How does a small protein grip a surface that is part grease and part charge? The site on our target, the HTH-type transcriptional repressor KstR2 from Bacillota, mixes aromatic and aliphatic side chains with lysines, an arginine and glutamates. A binder has to cover the nonpolar patches without stranding polar groups away from water.

The target sequence is MTRKEQKEERRKQILVTALELFVTRGYYDTKISDIAEAVPMSVGLLFHYFESKEVLLQELIKMGAKGTRAAKMTSEIPPDVFLKVFLGQMFSYAKEQPWVFQMFVLMGQTRKAGMPEEARKIASSLDTISSTTRLIKEGQKSGVFRKGDATLMAKCFWASVQGIMEEMALDKNMKAPDPEWIVGLLNGDGSR

We start from a minibinder of 63 residues: MSRRIRALERLVRRLERAIESRENLERFYGDDDFDFFGIPFIIRLLRRLKRVVERMIRRLSRR

Predicted starting complex, target first:
């Protein structure tokens, strides 16, 4: 492992540790020293990687706020099929990588009043909503999805996903729901 | 039917190229497993999409 790889691995260890503590204890009830102790490392070394608790939070939120770039590649795949496969992959990935559930919890917490303003702005980013809105509009044109405000439909879709991920974070034995149940909220008359 | 199958077959090849391109990026620049929508997640998603499209082709070909 190179020096660059060792530094990046240490950075990841800090992020993973901070994510768990922020979710389980709360952002304001977690001190930098708590994170340093749990990694473990000195507080001084931790500050070499992240200049403040707020910067650490911002970096975590930036990772969680990224949208789906794969949607641009799939114009030949019906939008409902794409969303079902995407959700299935997301649930499967989260089962293998439990920090994904924690990230959804942190994203939800960070959007609430009282959290640091810059982190709230990042967590409220519309990249994911914008990407999903475009996909919903494509499905509306083809008749796969019902007519209506595509942005509001995208928000409803992600609100459902958010709630499911939060429940799965609380109960590690919870099975992921069938993606059809969630994508079905977007369907047209459903032909049934 | 055969027009639909050929379109899906072209899509499979596009997905294969997209997977290979991202696998090359991962090898050259490394990966970040902690990046939720990063390259590792995208590669897995593309592979799942490819399998779905291949099943669609097989179902249509059985007619």
């Amino acid at each position: 492992m190179t020096r660059k790889e060792q530094k990046e691995e240490r950075r990841k260890q800090i992020l993973v540790t901070a994510l768990e503590l922020f979710v389980t204890r709360g952002y304001y009830d977690t001190k930098i020293s708590d994170i340093a102790e749990a990694v473990p490392m000195s507080v001084g070394l931790l500050f070499h990687y992240f200049e403040s608790k707020e910067v650490l939070l911002q970096e975590l939120i930036k990772m969680g706020a990224k949208g789906t770039r794969a949607a641009k590649m799939t114009s030949e795949i019906p939008p409902d099929v794409f969303l079902k496969v995407f959700l299935g992959q997301m649930f499967s990935y989260a089962k293998e990588q439990p920090w994904v559930f924690q990230m959804f919890v942190l994203m939800g917490q960070t959007r609430k009043a009282g959290m640091p303003e810059e982190a709230r702005k990042i967590a409220s980013s519309l990249d994911t909503i914008s990407s999903t809105t475009r996909l919903i509009k494509e499905g509306q044109k083809s008749g796969v999805f019902r007519k209506g405000d595509a942005t509001l439909m995208a928000k409803c879709f992600w609100a459902s996903v958010q709630g499911i991920m939060e429940e799965m974070a609380l109960d590690k034995n919870m099975k992921a729901p069938d993606p059809e149940w969630i994508v079905g909220l977007l369907n047209g008359d459903g032909s049934r | 039917m055969s027009r639909r199958i050929r379109a899906l077959e072209r899509l499979v090849r596009r997905l294969e190229r997209a997977i290979e391109s991202r696998e090359n990026l991962e090898r050259f620049y490394g990966d970040d497993d902690f990046d939720f929508f990063g390259i590792p997640f995208i590669i897995r998603l593309l592979r799942r999409l490819k399998r779905v499209v291949e099943r669609m082709i097989r179902r249509l070909s059985r007619r």

It meets the target with two helices and the loop between them. Each round mutates the best binder so far, which we call the parent. Every structure here is a prediction, and every change in binding is a model's judgment of that structure rather than a measurement.

## Round 1: Position 42

We make I42→E in helix 2, and the design ranks far higher. The isoleucine has no steady partner, while the glutamate grazes the target's T68, R69 and A70. An acid plausibly suits the neighborhood of that arginine, though such light contact hardly explains so large a gain. Elsewhere, binder R44 gains a hydrogen bond to target S92, and binder V52 leaves target V85. This becomes the parent.

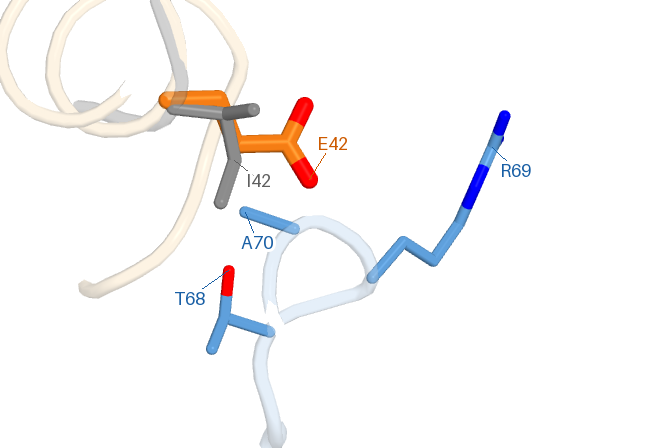
I42→E beside target T68, R69 and A70, with the old side chain in gray, the new one in orange and target residues in blue. Each close-up shows one of several predicted models, with close polar atoms joined by dashes; a bond that most other predictions lack is treated as absent in the text.

## Round 2: Position 41

With F41→Q, also in helix 2, computed binding goes down sharply. The phenylalanine lies against the target's F86, Q89, M90 and Y93; with glutamine, the model cannot place the binder reliably. A polar amide is probably a poor substitute for a ring in this largely nonpolar patch. We keep the parent.

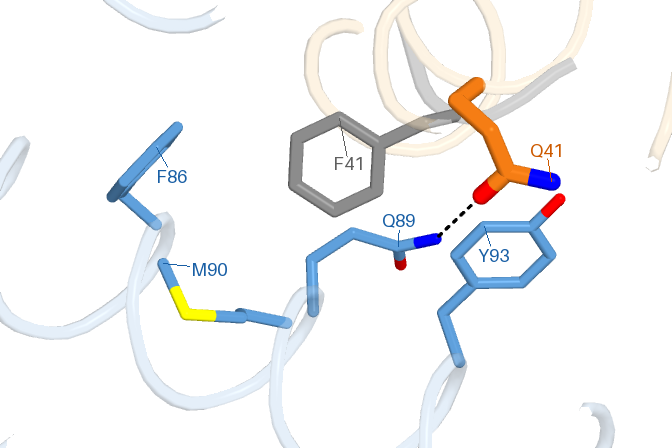
F41→Q with target F86, Q89, M90 and Y93.

## Round 3: Positions 34, 35 and 45

F34→W and D35→E in the loop, with L45→N in helix 2, are strongly disfavored by the calculation. In the parent, F34 nestles against target L15, V16, M63 and W99, D35 forms a salt bridge with target K66, and L45 covers target A70, F82, V85 and F86. The variant has no trustworthy pose and is dropped. Crowding by tryptophan or a polar asparagine on a greasy surface could be responsible, but we cannot separate the mutations.

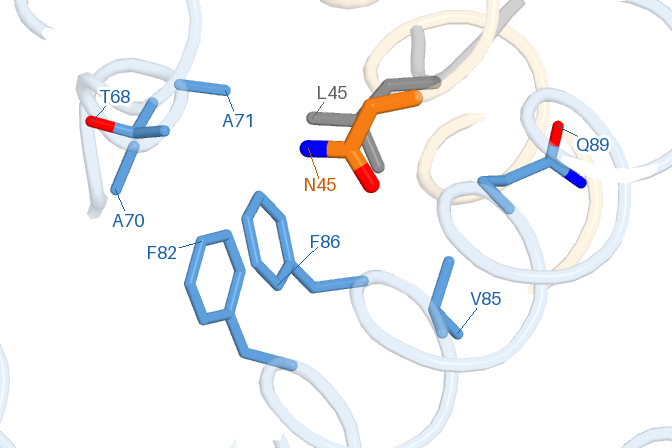
L45→N with target residues including A70, F82, V85 and F86.

## Round 4: Positions 14, 31 and 49

Next come R14→Y in helix 1, D31→F in the loop and L49→Q in helix 2. The design ranks far lower, so the parent stays. R14 pairs with the target's E76, D31 just brushes its K12, and L49 rests on its I77, F82 and V85. The variant's placement is too uncertain to read, but giving up a charge pair and a hydrophobic contact together is a plausible cost.

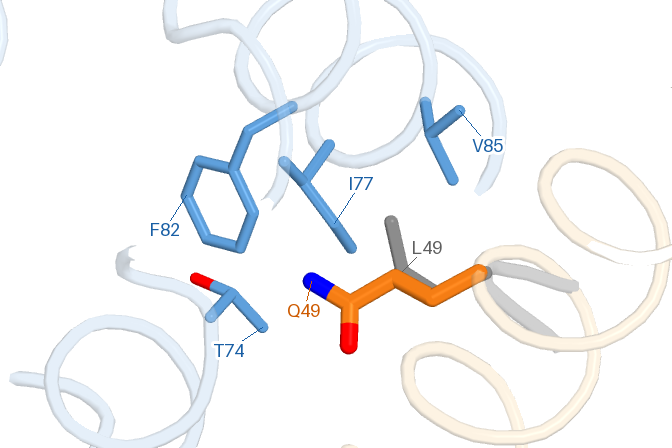
L49→Q laid onto the parent's pose, with target T74, I77, F82 and V85.

## Round 5: Positions 37 and 41

Under F37→Y in the loop and F41→L in helix 2, the modelled interface deteriorates badly. F37 lies along target K66, G67, T68 and F86, whereas the tyrosine sits against G64, G67, W99, V100 and M103. The leucine keeps target Q89, M90 and Y93 but misses F86, and binder F34 loses target L15 and M63. The packing appears to rearrange, with neither mutation singled out. We discard the pair.

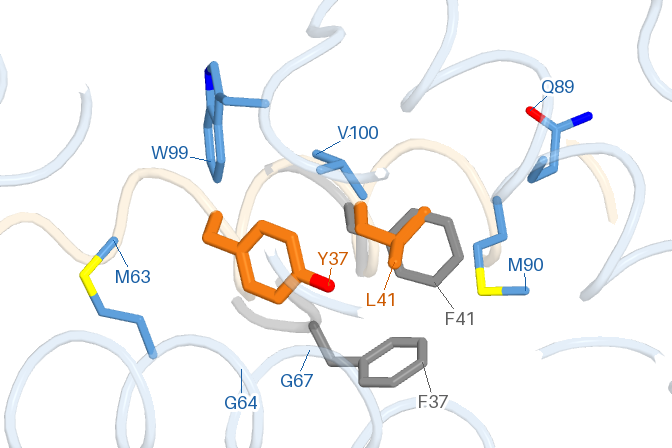
F37→Y and F41→L, with the old binder laid onto the new pose, near target G64, G67, M90 and W99.

## Round 6: Position 41

F41→Y on its own is predicted to be harmful. The tyrosine still touches target Q89 and Y93, and makes a backbone hydrogen bond with Q89, but it loses F86 and M90. Binder R44 also loses its bond to target S92. Even an added hydroxyl seems to keep the ring from its nonpolar partners, so phenylalanine stays.

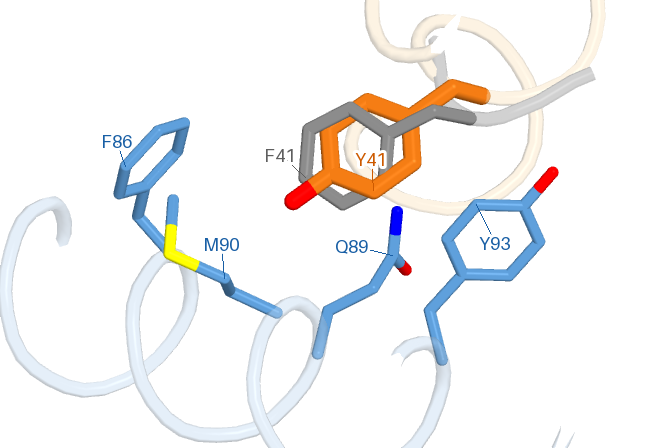
F41→Y with target F86, Q89, M90 and Y93.

## Round 7: Positions 32 and 37

Two loop mutations, D32→G and F37→N, leave the ranking about where it is. D32 has no regular partner, and the glycine only skims target K12. The asparagine gives up the ring's packing on target G67, T68 and F86, and barely reaches K66. Those contacts may be worth less than they look, unless the glycine compensates. The parent is unchanged.

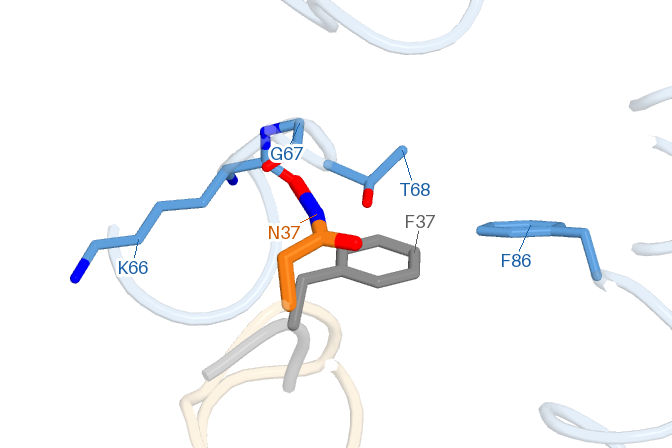
F37→N with target K66, G67, T68 and F86.

## Round 8: Position 48

R48→K, in helix 2, is predicted to be harmless. Both side chains lie against target V85 and Q89, which suggests that a long carbon stem does the job without arginine's particular head group. With nothing gained, we keep the parent.

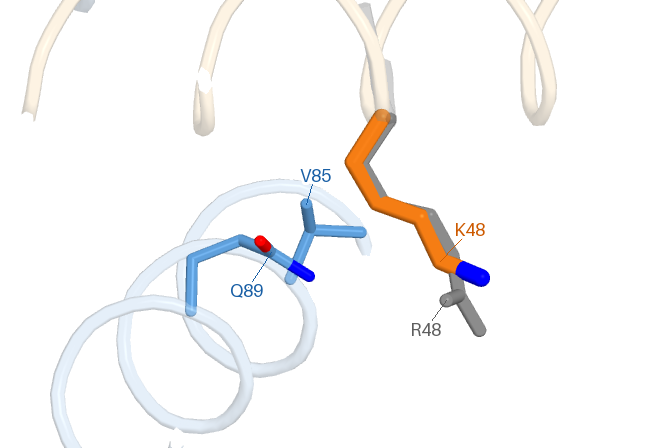
R48→K with target V85 and Q89.

## Round 9: Positions 31, 33 and 36

After D31→E, D33→S and F36→W, all in the loop, computed binding holds roughly steady. Position 31 loses its faint touch on target K12, and position 33 has no lasting contact either way. F36 sits among target M90, W99, V100 and F104, but the bulkier tryptophan merely grazes M63. The contacts do not explain why that loss costs so little. None of these is adopted.

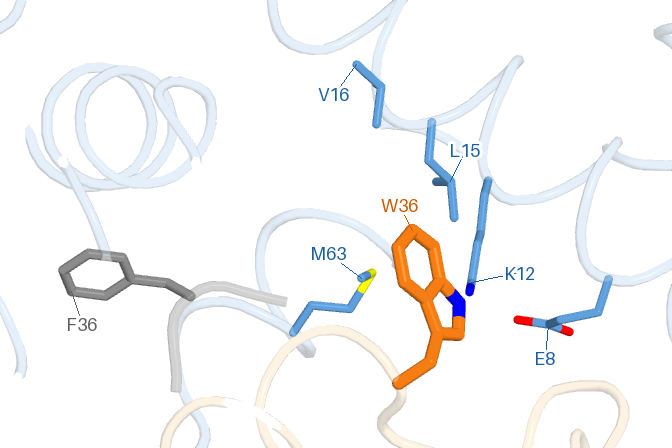
F36→W, with the old binder laid onto the new pose, near target K12, L15, V16 and M63.

## Round 10: Positions 18, 33 and 48

We combine A18→I in helix 1, D33→S in the loop and R48→E in helix 2, and the modelled interface improves. Isoleucine packs against target M73, which alanine scarcely reaches. The serine makes no steady contact, and the glutamate keeps target V85 and Q89 despite the reversed charge. Backbone groups on the target also find hydrogen bonds, M73 with binder R14 and M63 with the backbone of binder F36. Better coverage of M73 is an appealing explanation, but the credit is shared. All three enter the new parent.

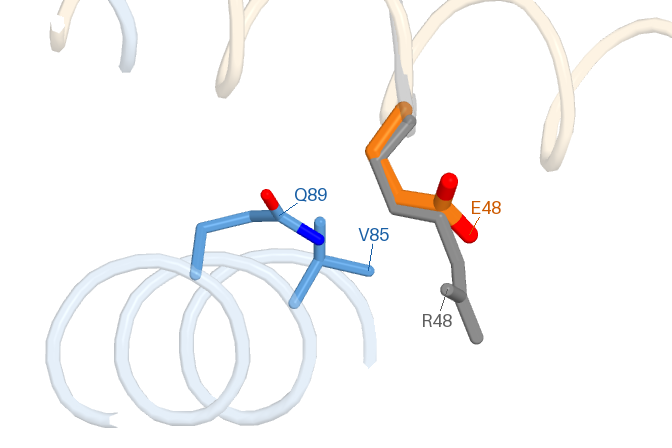
R48→E with target V85 and Q89.

## Round 11: Positions 11, 20 and 32

The calculation is indifferent to L11→G and E20→A in helix 1 with D32→G in the loop. Glycine 11 gives up leucine's packing on target E76 and I77, retaining only a trace of E76. Position 20 has no steady partner, and position 32 trades a light touch on target K12 for one on E8. Binder V52 and M56 pick up target V85 and V81, perhaps offsetting the losses. The parent stands.

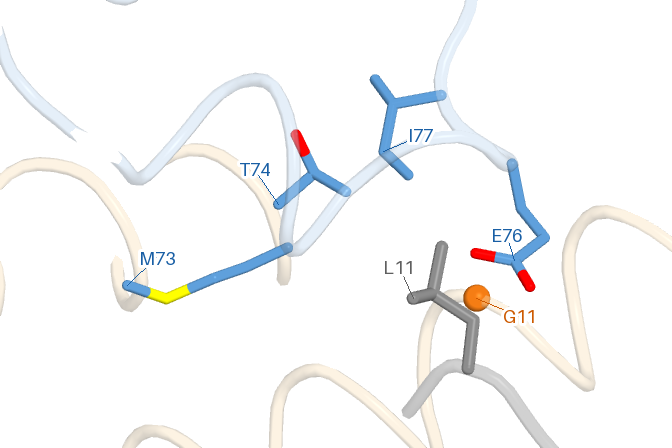
L11→G with target M73, T74, E76 and I77.

## Round 12: Positions 14 and 42

R14→I in helix 1 plus E42→F in helix 2 ranks lower. The isoleucine loses both the salt bridge to target E76 and the hydrogen bond to the M73 backbone. Where glutamate skims target T68, R69 and M73, phenylalanine packs on A70 and M73. The pose shifts, and binder F34 leaves target L15 and V16. The added hydrophobic contact apparently cannot repay these losses, and we set the pair aside.

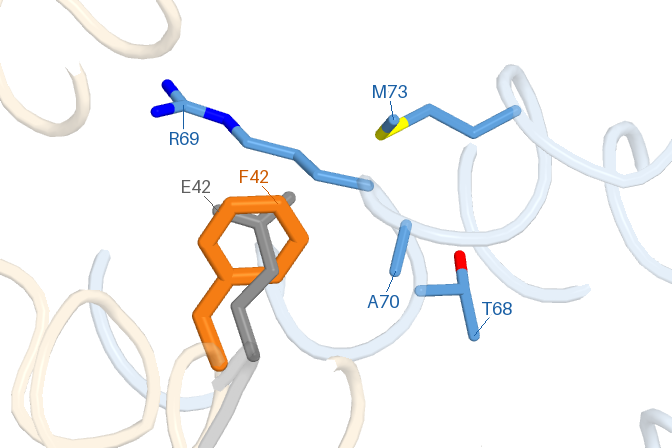
E42→F with target T68, R69, A70 and M73.

## Round 13: Position 38

Computed binding goes down with G38→D in the loop. Neither residue holds a contact with the target, yet binder F34 loses target V16 and W99. Glycine allows backbone angles that other residues find costly, so it may shape the loop that presents F34. We retain it.

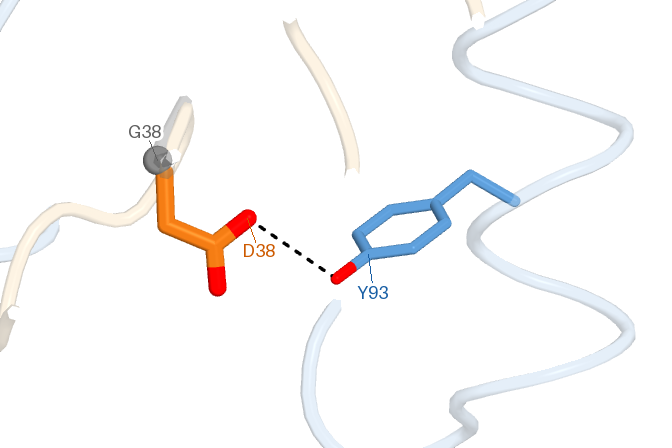
G38→D with target Y93.

## Round 14: Positions 7, 37 and 44

Together, A7→R in helix 1, F37→N in the loop and R44→G in helix 2 are disfavored by the calculation. Position 7 finds no partner. The asparagine exchanges packing on target G67, F86 and M90 for hydrogen bonds to the K66 and G67 backbone. The glycine forfeits arginine's hydrogen bond to target S92, packing on Y93 and salt bridge with E96, and may loosen the helix too. Since round 7 tolerates F37→N, suspicion falls on R44→G. The parent remains.

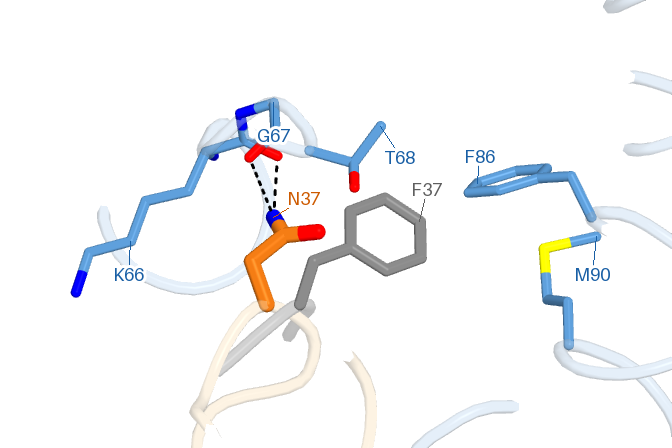
F37→N with target K66, G67, T68, F86 and M90.

## Round 15: Position 7

Taken alone, A7→R is predicted to be harmless. Neither alanine nor arginine engages the target from this spot in helix 1, so it is an unlikely cause of the previous decline. We leave the parent as it is.

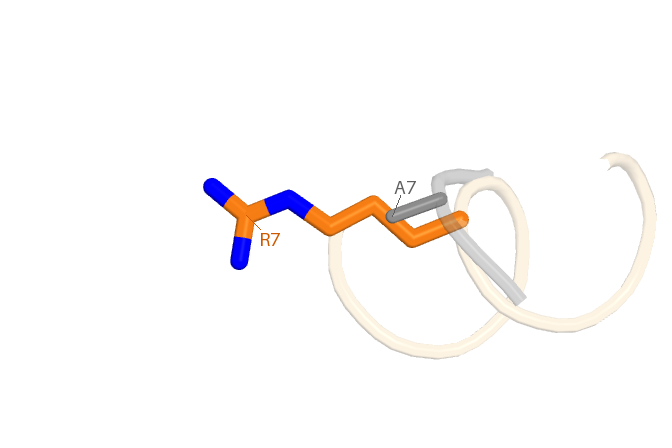
A7→R, with no target residue near enough to draw.

## Round 16: Positions 14, 35 and 49

R14→A in helix 1, D35→L in the loop and L49→R in helix 2 are predicted to be very harmful. They remove the partners of target E76 and K66, and put a charge where leucine covers target T74, I77, F82 and V85. No dependable pose emerges, and any of these changes could contribute. We reject the set.

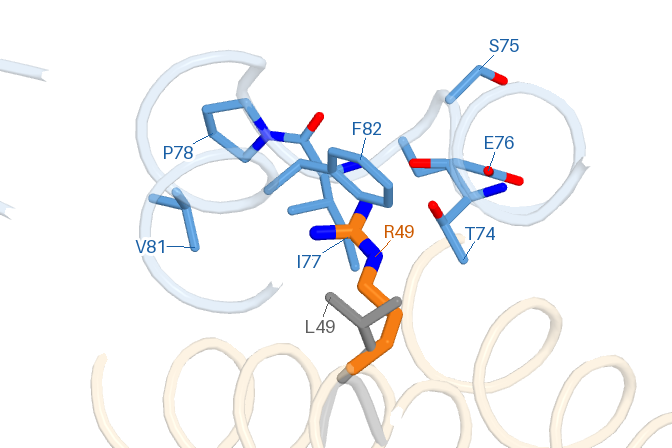
L49→R laid onto the parent's pose, with target residues including T74, I77, V81 and F82.

## Round 17: Positions 35, 36 and 39

With D35→E and F36→L in the loop and I39→L in helix 2, computed binding goes up. Glutamate preserves the salt bridge to target K66. Leucine 36 keeps the backbone bond to target M63 and the packing on G64, W99, V100 and F104, losing M103. Position 39 has no steady contact before or after. Binder F34 now also reaches target L19 and L60, so a smaller neighbor may let it settle deeper, though no mutation is isolated. We carry all three forward.

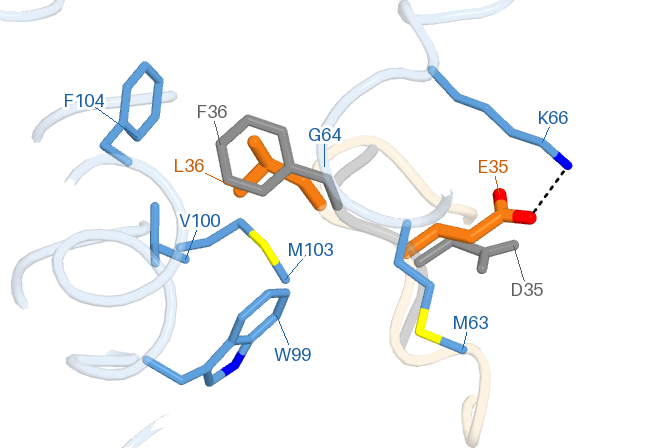
F36→L and D35→E with target residues including M63, K66, W99 and F104.

## Round 18: Positions 7 and 11

Pairing A7→R with L11→G in helix 1 gives a design that ranks higher. The arginine now lies against target E76, which alanine does not reach, while the glycine surrenders leucine's packing on E76 and I77. Binder R14, V52 and V53 gain target M73, V85 and I77, respectively. Each mutation appears in an earlier neutral round, on a different parent. Removing the leucine may make room for the arginine, though the remodelled loop could matter too. Both are kept.

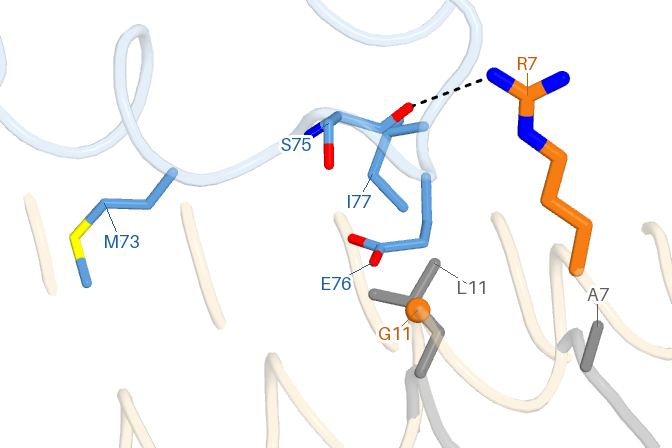
L11→G and A7→R with target M73, S75, E76 and I77.

## What the target asks for

That last design is the best overall. It ranks far higher than the start, and its interface is predicted with confidence.

Its sequence is MSRRIRRLERGVRRLERIIESRENLERFYGDDSFELFGLPFEIRLLRELKRVVERMIRRLSRR

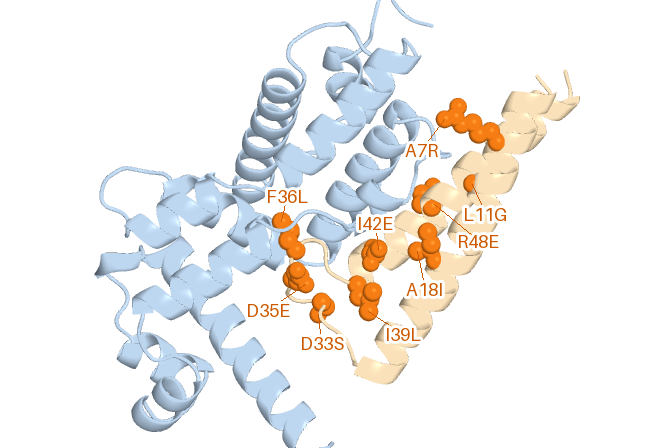
The final complex, with the target in pale blue, the binder in pale orange and side chains that differ from the start as orange spheres.

The predictions favor a hydrophobic center. The clearest preference is phenylalanine at binder position 41, against target F86, M90 and Y93, where both glutamine and tyrosine rank lower. Binder F34 and L36 cover the patch around target W99, and binder L45 and L49 cover target F82 and V85, although these positions are only tested in groups.

Around that center, the calculation favors complementary charges: binder E42 by target R69, an acid at 35 by target K66, and arginines at 14 and 44 by target E76 and E96. Of these, only E42 has support from a lone mutation. On helix 1, the favored designs place I18 on target M73 and combine R7 with G11. Position 48 accepts long side chains of either charge, and position 37 can give up its ring in at least one setting.

The predictions argue against polar groups at 41 and, less directly, at 45 and 49, and against stripping away the charge pairs. They also favor keeping glycine at 38, where a residue with no steady contact of its own seems to help the loop present its hydrophobic side chains.